The target is dihydrofolate reductase.

Target sequence: MISFVWAEDQKHQIGYKGHLPWRLPADLAHFKEVTMGHPMVMGKKTFDSFPGLLPRRQHIVLTHDTNLKEKYKDNPQVEIMNSIDELTSWLDENQFQEVSVIGGAMLFNLLLNKVDKLYKTEILSEFNGDTVMPTINYDEFKLVSKKIGKVDEKNKYPYVFLEYERK

Starting nanobody, numbered sequentially along the chain: QWQLVESGGGLVQAGGSLRLSCTASGFTFRIIVMGWYRQTAGNEREWVALIADDGNTLYADSVKGRFTISRDNAKNTVYLQMNSLKPEDTAVYYCTALAVGRGGRPSGLYWGQGTPVTVSS

The two are predicted to dock like this:
């Protein structure tokens, strides 16, 4: 079962210069909760944006960088995929568990027709960004959960957690 | 051809009250959040209050305890009761809606035309 986990603003921005365009600790906490115990599939830019590895989660990184496989060969938390075919084979072997796809835009676009569940954070503000979420046909999905997030001194923008399931 | 139609703005003395309303019509997709933003001259729009279709509410710090948001789901109408108004509440108030469940790429918030509120000292 494949899920997408991401946050976007009112302009569908998901990134700016390799980082999130916003600081929203409650969304980071939500992301960690949703991905807990599931392998995370990501591109190299997303992998490089982490200050360190997240505990109790396998990191599956799609990249053309063939030297990265050697760097992480002895780390059970990290597995490097050097091609789309390699990633696709791994996904087929792991179809009976939840696998969280966490970005970037190329990976979301690659897996749009295979995703079963969407964990979307809608940030009700506008930011500068250079990367947008690929268009999702929401007619293929049913909204199953919505929750307005709390705003406080650390979480200064209104945001909504949305969950969708493929019909 | 969706619409968000605001009403209830106007001129009021400081310490007074106003009630804004906004009715959504013509939406063929589910509206999950409605609410209010405001804009003063020369500034960006700022959020004021939001309410989900399940009744959960959120207020900006500057209006907590003075403003109350509510909704009538049967009428697709949201209300903003504004009490203890201050001159700094003077702004154009915009109704907004977050909608989901349509094909293609829905824009984020949908906006009304705005209703001016002036609070005199």
């Amino acid at each position: 079962m494949i899920s997408f986990v991401w946050a976007e603003d009112q302009k569908h921005q998901i990134g700016y210069k390799g980082h999130l365009p916003w600081r929203l600790p409650a969304d980071l906490a939500h992301f960690k909760e949703v991905t807990m115990g599931h392998p995370m599939v990501m591109g190299k830019k997303t992998f490089d944006s982490f200050p360190g590895l997240l505990p109790r989660r396998q990191h599956i990184v799609l990249t053309h960088d063939t030297n990265l496989k050697e760097k992480y060969k002895d780390n059970p938390q990290v597995e490097i995929m050097n091609s789309i075919d390699e990633l696709t084979s791994w996904l087929d072997e792991n179809q009976f568990q939840e696998v969280s796809v966490i970005g970037g835009a190329m990976l979301f676009n690659l897996l749009l027709n295979k995703v079963d569940k969407l964990y979307k954070t809608e940030i009700l503000s506008e930011f500068n960004g250079d990367t947008v979420m690929p268009t999702i046909n929401y007619d293929e999905f049913k909204l199953v959960s919505k929750k307005i997030g709390k705003v406080d001194e650390k979480n200064k923008y209104p945001y909504v957690f949305l969950e969708y399931e493929r019909k | 051809q969706w619409q968000l139609v605001e009403s209830g703005g106007g001129l009021v003395q400081a310490g007074g009250s106003l009630r804004l309303s906004c009715t959504a019509s013509g939406f063929t997709f589910r509206i999950i959040v409605m609410g209010w933003y405001r804009q003063t001259a020369g500034n960006e729009r700022e959020w004021v209050a939001l309410i989900a279709d399940d009744g959960n509410t959120l207020y900006a710090d500057s209006v907590k305890g003075r403003f109350t948001i509510s909704r009538d789901n049967a009428k697709n109408t949201v209300y903003l009761q504004m009490n203890s108004l201050k001159p700094e509440d003077t702004a154009v108030y915009y109704c907004t809606a977050l909608a989901v469940g349509r094909g293609g790429r829905p824009s984020g918030l949908y906006w009304g035309q705005g209703t001016p509120v002036t609070v005199s000292s």

All structures and binding outcomes here are computed predictions, and none has been measured in an experiment.

## Mutant 1

Q: What does S107D+L109R do in the nanobody's CDR3 loop?

A: It is predicted to diminish binding sharply, so the starting design stays. Ser107 only grazes target His12, but Leu109 rests against target Gln10 and Leu124, with a backbone hydrogen bond to Gln10. The mutant cannot be placed reliably, so its contacts are unknown. Charge beside the hydrophobic Leu124 may be costly, though either change could be responsible.

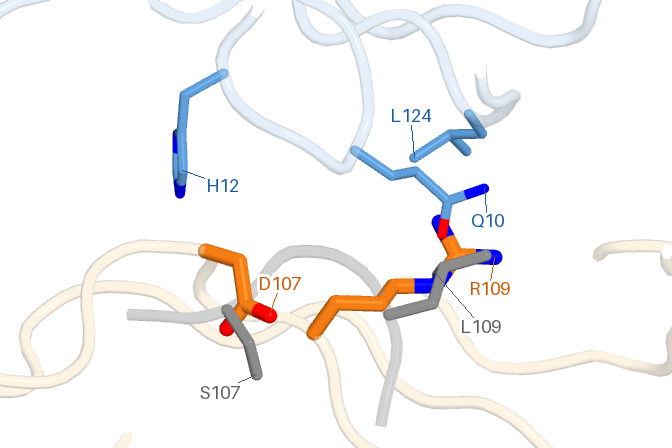
L109R+S107D near target Gln10, His12 and Leu124, with old side chains gray, new ones orange and target residues blue. In every panel, a dashed line is a polar contact in that particular model; the description keeps to bonds found in a majority of the models.

## Mutant 2

Q: How does N56V+S107P compare with the starting design?

A: It ranks higher and becomes the current lead. In CDR2, Asn56 brushes target Ile148, while Val56 finds no consistent partner in this model. Pro107 exchanges serine's faint contact with target His12 for packing against target Tyr138. Proline may suit that aromatic ring and stiffen the loop, but the two changes share the credit.

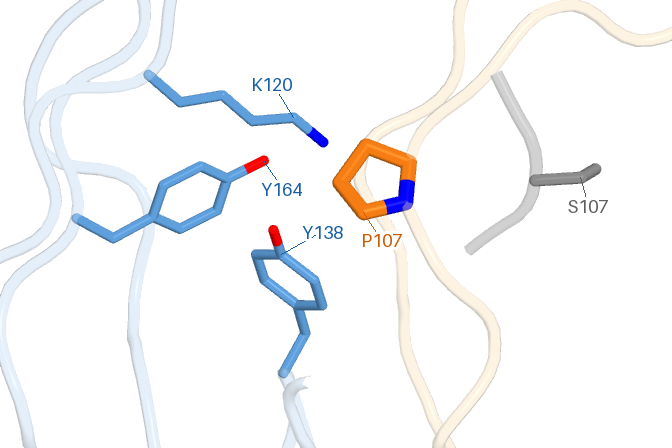
S107P near target Lys120, Tyr138 and Tyr164, with the old binder overlaid on the new pose.

## Mutant 3

Q: What follows from I32E in CDR1?

A: The mutant is predicted to bind far more weakly and is dropped. Ile32 lies against target Lys146. Glu32 keeps that contact, forms a salt bridge with the lysine and reaches target Leu143, but binder Leu98 loses target Leu124. The salt bridge may not repay the cost of partly burying a charge.

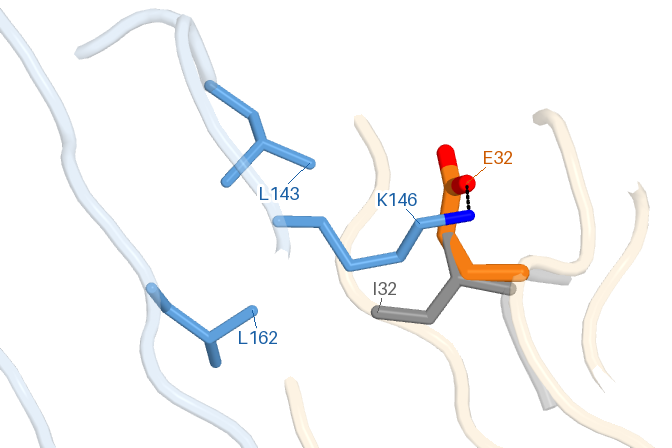
I32E beside target Leu143, Lys146 and Leu162.

## Mutant 4

Q: How does CDR3 respond to G103A+G104A+L109I?

A: The predicted effect is strongly negative, and the current lead stands. Both glycines hydrogen-bond through their backbones to target Asp139; Ala103 keeps its bond, but Ala104 does not. Ile109 still meets target Gln10, yet loses the backbone bond to it and the contact with target Leu124, perhaps because isoleucine branches closer to the backbone. A new salt bridge from binder Asp54 to target Lys146 does not rescue the set.

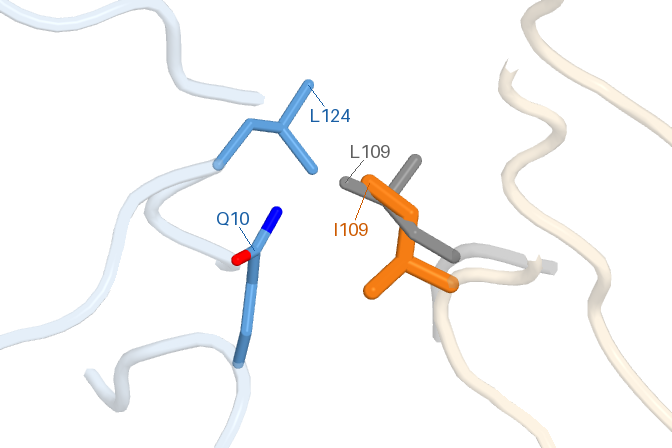
L109I beside target Gln10 and Leu124.

## Mutant 5

Q: What happens with G104P+P107S?

A: The pair is predicted to be tolerated, ranking about level, and is not kept. Pro104 gives up glycine's bond to target Asp139 and only skims target Thr135. Ser107 leaves target Tyr138 for a marginal contact with His12. These losses do not explain the even result, which cautions against calling binder Pro107 essential.

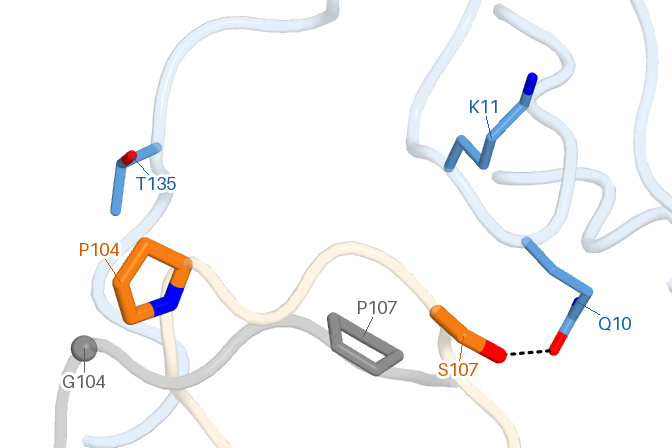
P107S+G104P near target Gln10, Lys11 and Thr135, with the old binder overlaid on the new pose.

## Mutant 6

Q: What is the effect of G108R in CDR3?

A: It is predicted to boost binding and joins the current lead. Gly108 grazes target Gln10 and Glu122, and Arg108 only grazes Gln10. The gains lie nearby: binder Gly103 forms a backbone-to-backbone hydrogen bond with target Tyr138, and binder Pro107 reaches target Leu162 and Tyr164. Replacing a flexible glycine may settle the loop into a better-fitting shape.

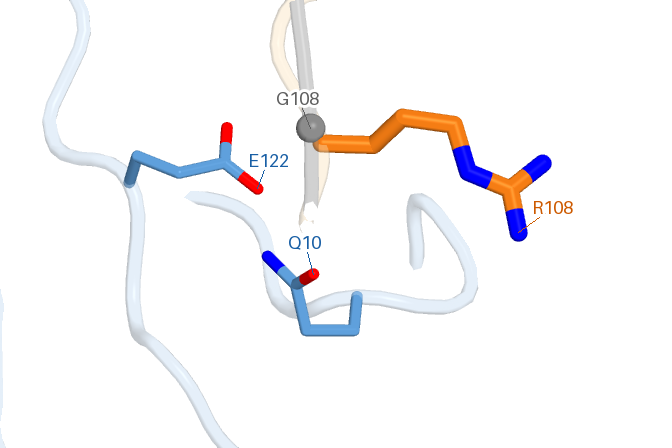
G108R beside target Gln10 and Glu122.

## Mutant 7

Q: Where does G103N+P106S+P107K rank?

A: It ranks far lower and is discarded. In the current lead, Gly103 bonds to target Tyr138 and Asp139, Pro106 meets target His12 and Tyr138, and Pro107 nestles among target Lys120, Tyr138, Leu162 and Tyr164. No dependable binding arrangement emerges for the mutant. Replacing a glycine and both prolines plausibly disrupts the loop's turn.

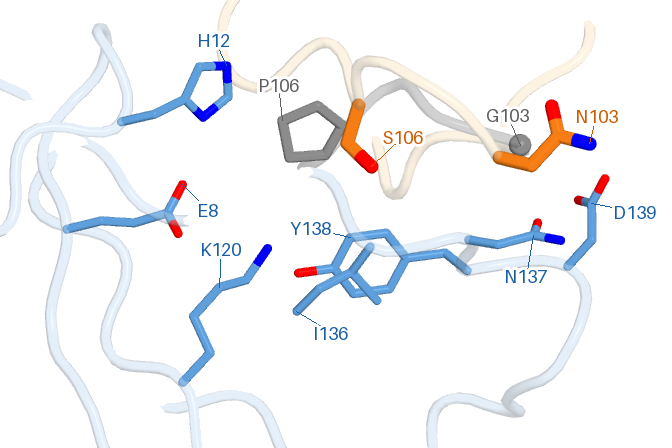
G103N+P106S near target His12, Tyr138 and Asp139.

## Mutant 8

Q: What does F29Q+L98F+G104L do?

A: This mutant is predicted to bind more tightly and becomes the current lead. Binder position 29 has no lasting target contact before or after. Phe98 retains leucine's contacts with target Leu124 and Val160 and adds Glu122 and Leu162. Leu104 lies against target Thr135 and Asn137, whereas glycine only skimmed Thr135 and Ile136. The larger nonpolar side chains probably cover the surface better, though no single change can be credited.

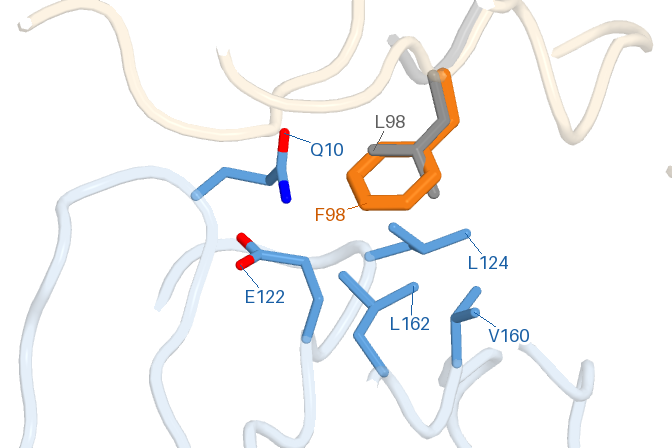
L98F among target Glu122, Leu124, Val160 and Leu162.

## Mutant 9

Q: How does R30E+V100I+P107Y fare?

A: It is predicted to bind more weakly and is not kept. Glu30 turns arginine's like-charge encounter with target Lys146 into a salt bridge, and Ile100 firms up valine's faint contact with target Leu143. Tyr107 keeps target Leu162 and hydrogen-bonds to Tyr164, but leaves Tyr138. Binder Asp53 also stops packing against target Lys146. Those losses, or a looser loop, may outweigh the gains.

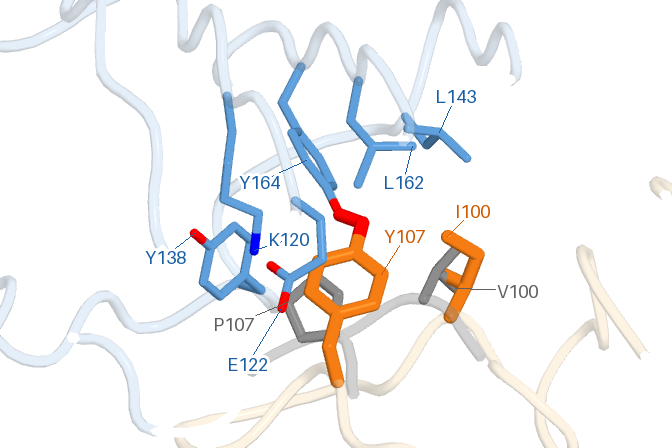
P107Y+V100I near target Tyr138, Leu143, Leu162 and Tyr164.

## Mutant 10

Q: What comes of V100I+L109D?

A: The pair is predicted to be very damaging and is dropped. Ile100, like valine, scarcely reaches target Leu143 and Tyr164 here. Asp109 hydrogen-bonds to target Gln10 but lacks leucine's backbone bond and its contact with target Leu124, a poor neighbor for a carboxylate. Binder Phe98 loses target Val160 and Leu162, and binder Val33 loses target Ile148. New polar links, from binder Asp54 to target Lys146 and binder Pro107 to target His12, apparently cannot replace that packing.

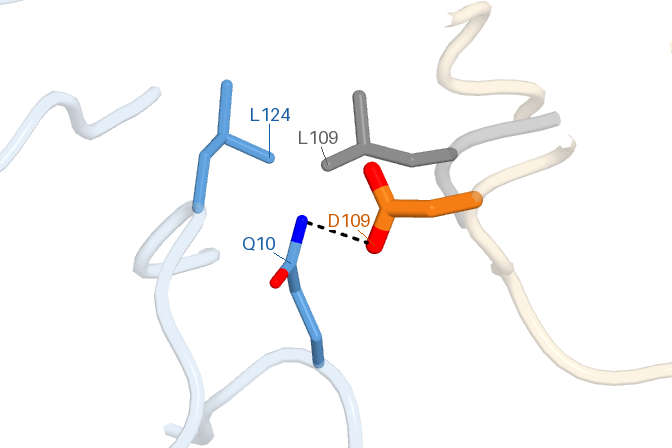
L109D beside target Gln10 and Leu124.

## Mutant 11

Q: What does P107M do on its own?

A: Its predicted effect is negative, so proline stays. Both residues meet target Leu162, but methionine trades target Tyr138 for Lys120. Since serine was tolerated here alongside G104P in an earlier lead, the cost may reflect bulk or loop shape as much as the lost aromatic contact.

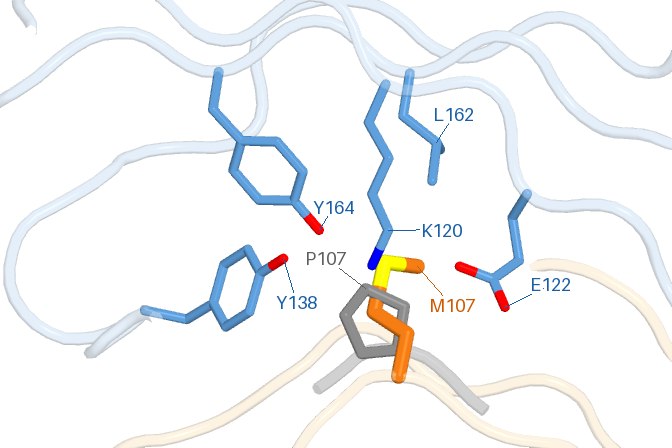
P107M near target Lys120, Tyr138 and Leu162.

## Mutant 12

Q: How does G103L+L109Y compare with the current lead?

A: It ranks much lower and is set aside. Leu103 loses glycine's backbone bonds to target Tyr138 and Asp139. Tyr109 still meets target Gln10 and Leu124 and hydrogen-bonds to Glu122, but loses the backbone bond to Gln10. Binder Val33 and Val56 both leave target Ile148, with Val33 moving to target Leu124. The added bulk seems to shift the nanobody's seating.

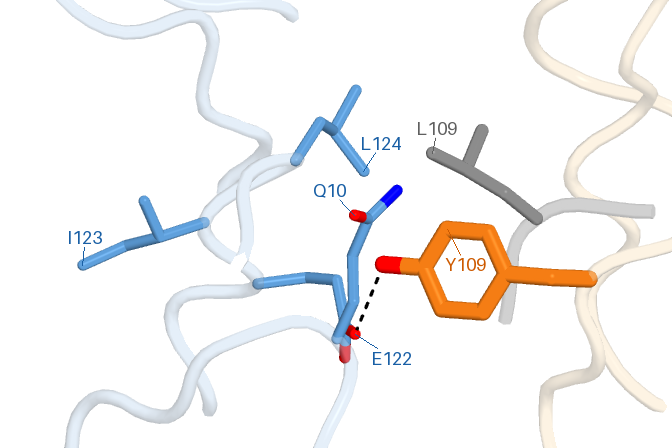
L109Y beside target Gln10, Glu122 and Leu124.

## Mutant 13

Q: What results from R30T+D53L+P107Y?

A: The set is predicted to diminish binding greatly and is rejected. Arg30 and Asp53 both lean on target Lys146, Asp53 with a salt bridge, while neither replacement holds a contact. Tyr107 keeps target Leu162 but loses Tyr138, and binder Leu109 slips off target Leu124. Removing the lysine's charge partner is one plausible cause among several.

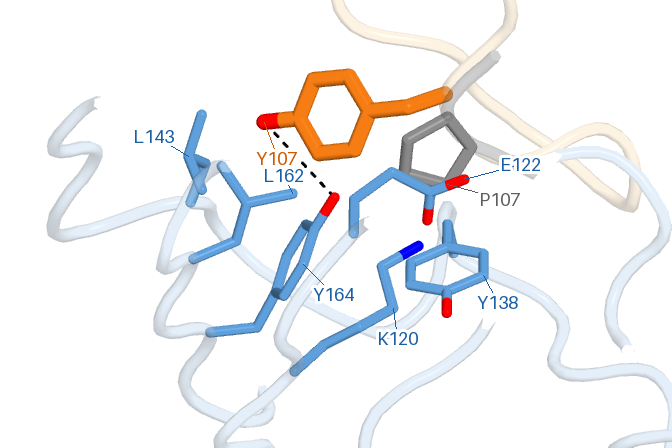
P107Y near target Tyr138, Leu162 and Tyr164.

## Mutant 14

Q: What happens with L50W+G103Q?

A: Predicted binding is far weaker, and neither change is kept. In the current lead, CDR2's Leu50 sits against target Pro158, and Gly103 bonds to target Tyr138 and Asp139. The mutant's placement is too uncertain to reveal contacts. Tryptophan may crowd the interface, or glutamine may distort the loop.

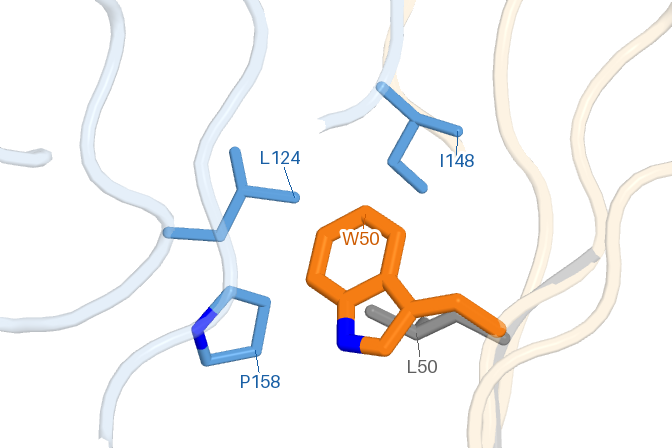
L50W near target Leu124, Ile148 and Pro158, with the mutant overlaid on the earlier design's pose.

## Mutant 15

Q: How does F98W+L104V+L109H fare?

A: It is predicted to be highly damaging, so the current lead holds. Trp98 reaches the same target residues as phenylalanine. The shorter Val104 loses leucine's fit against target Thr135 and Asn137. His109 hydrogen-bonds to target Gln10 but gives up the backbone bond and target Leu124. Binder Val33 and Pro107 also lose target Ile148 and Leu162, respectively, suggesting a broad loss of nonpolar packing.

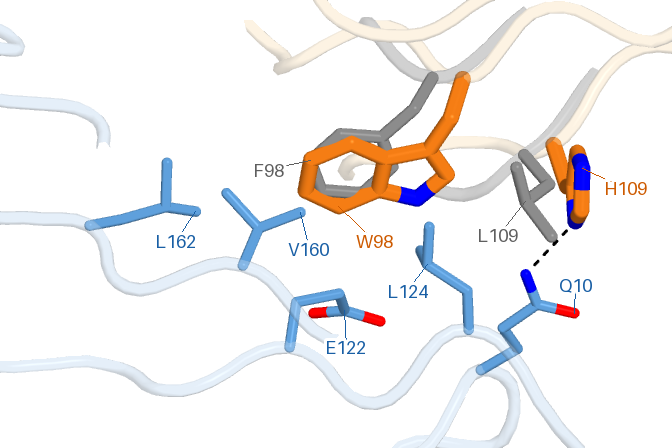
F98W+L109H near target Gln10, Glu122, Leu124, Val160 and Leu162.

## What the predictions favor

The best design is mutant 8, carrying F29Q+N56V+L98F+G104L+S107P+G108R. It is predicted to bind far more tightly than the starting nanobody, with a confidently modelled interface.

Its sequence: QWQLVESGGGLVQAGGSLRLSCTASGFTQRIIVMGWYRQTAGNEREWVALIADDGVTLYADSVKGRFTISRDNAKNTVYLQMNSLKPEDTAVYYCTAFAVGRGLRPPRLYWGQGTPVTVSS

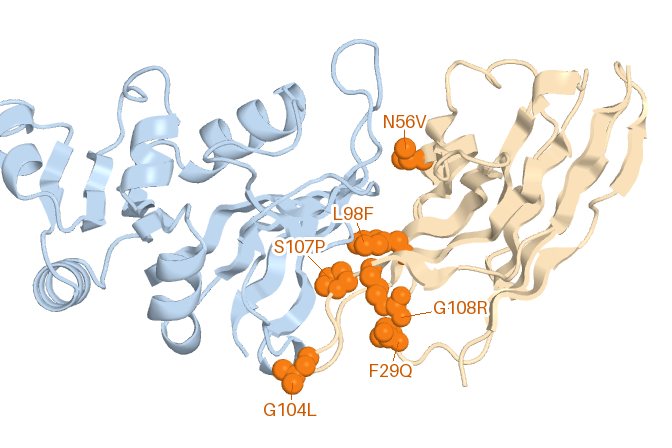
The whole final complex, with the target pale blue, the binder pale orange and side chains that differ from the start as orange spheres.

The predictions favor nonpolar coverage of the target's strands. Binder Phe98 spans target Leu124, Val160 and Leu162, while binder Val33, Ala52, Val56 and Leu58 gather around target Ile148. Nearby, binder Trp47 and Leu50 cover target Pro158. Leucine suits binder position 109, combining contact with target Leu124 and a backbone bond to target Gln10. Target Lys146 is served by hydrophobic Ile32 and acidic Asp53 on the binder.

They also favor a CDR3 shaped to fit around target Tyr138, with glycine at 103 for backbone bonding, leucine at 104, compact prolines at 106 and 107, and arginine rather than glycine at 108. Every mutant replacing binder Gly103 or Leu109 ranks far lower, although each carries other changes too. The predictions argue against glutamate at binder position 32, long side chains at 107, and new salt bridges or hydrogen bonds gained at the expense of hydrophobic packing.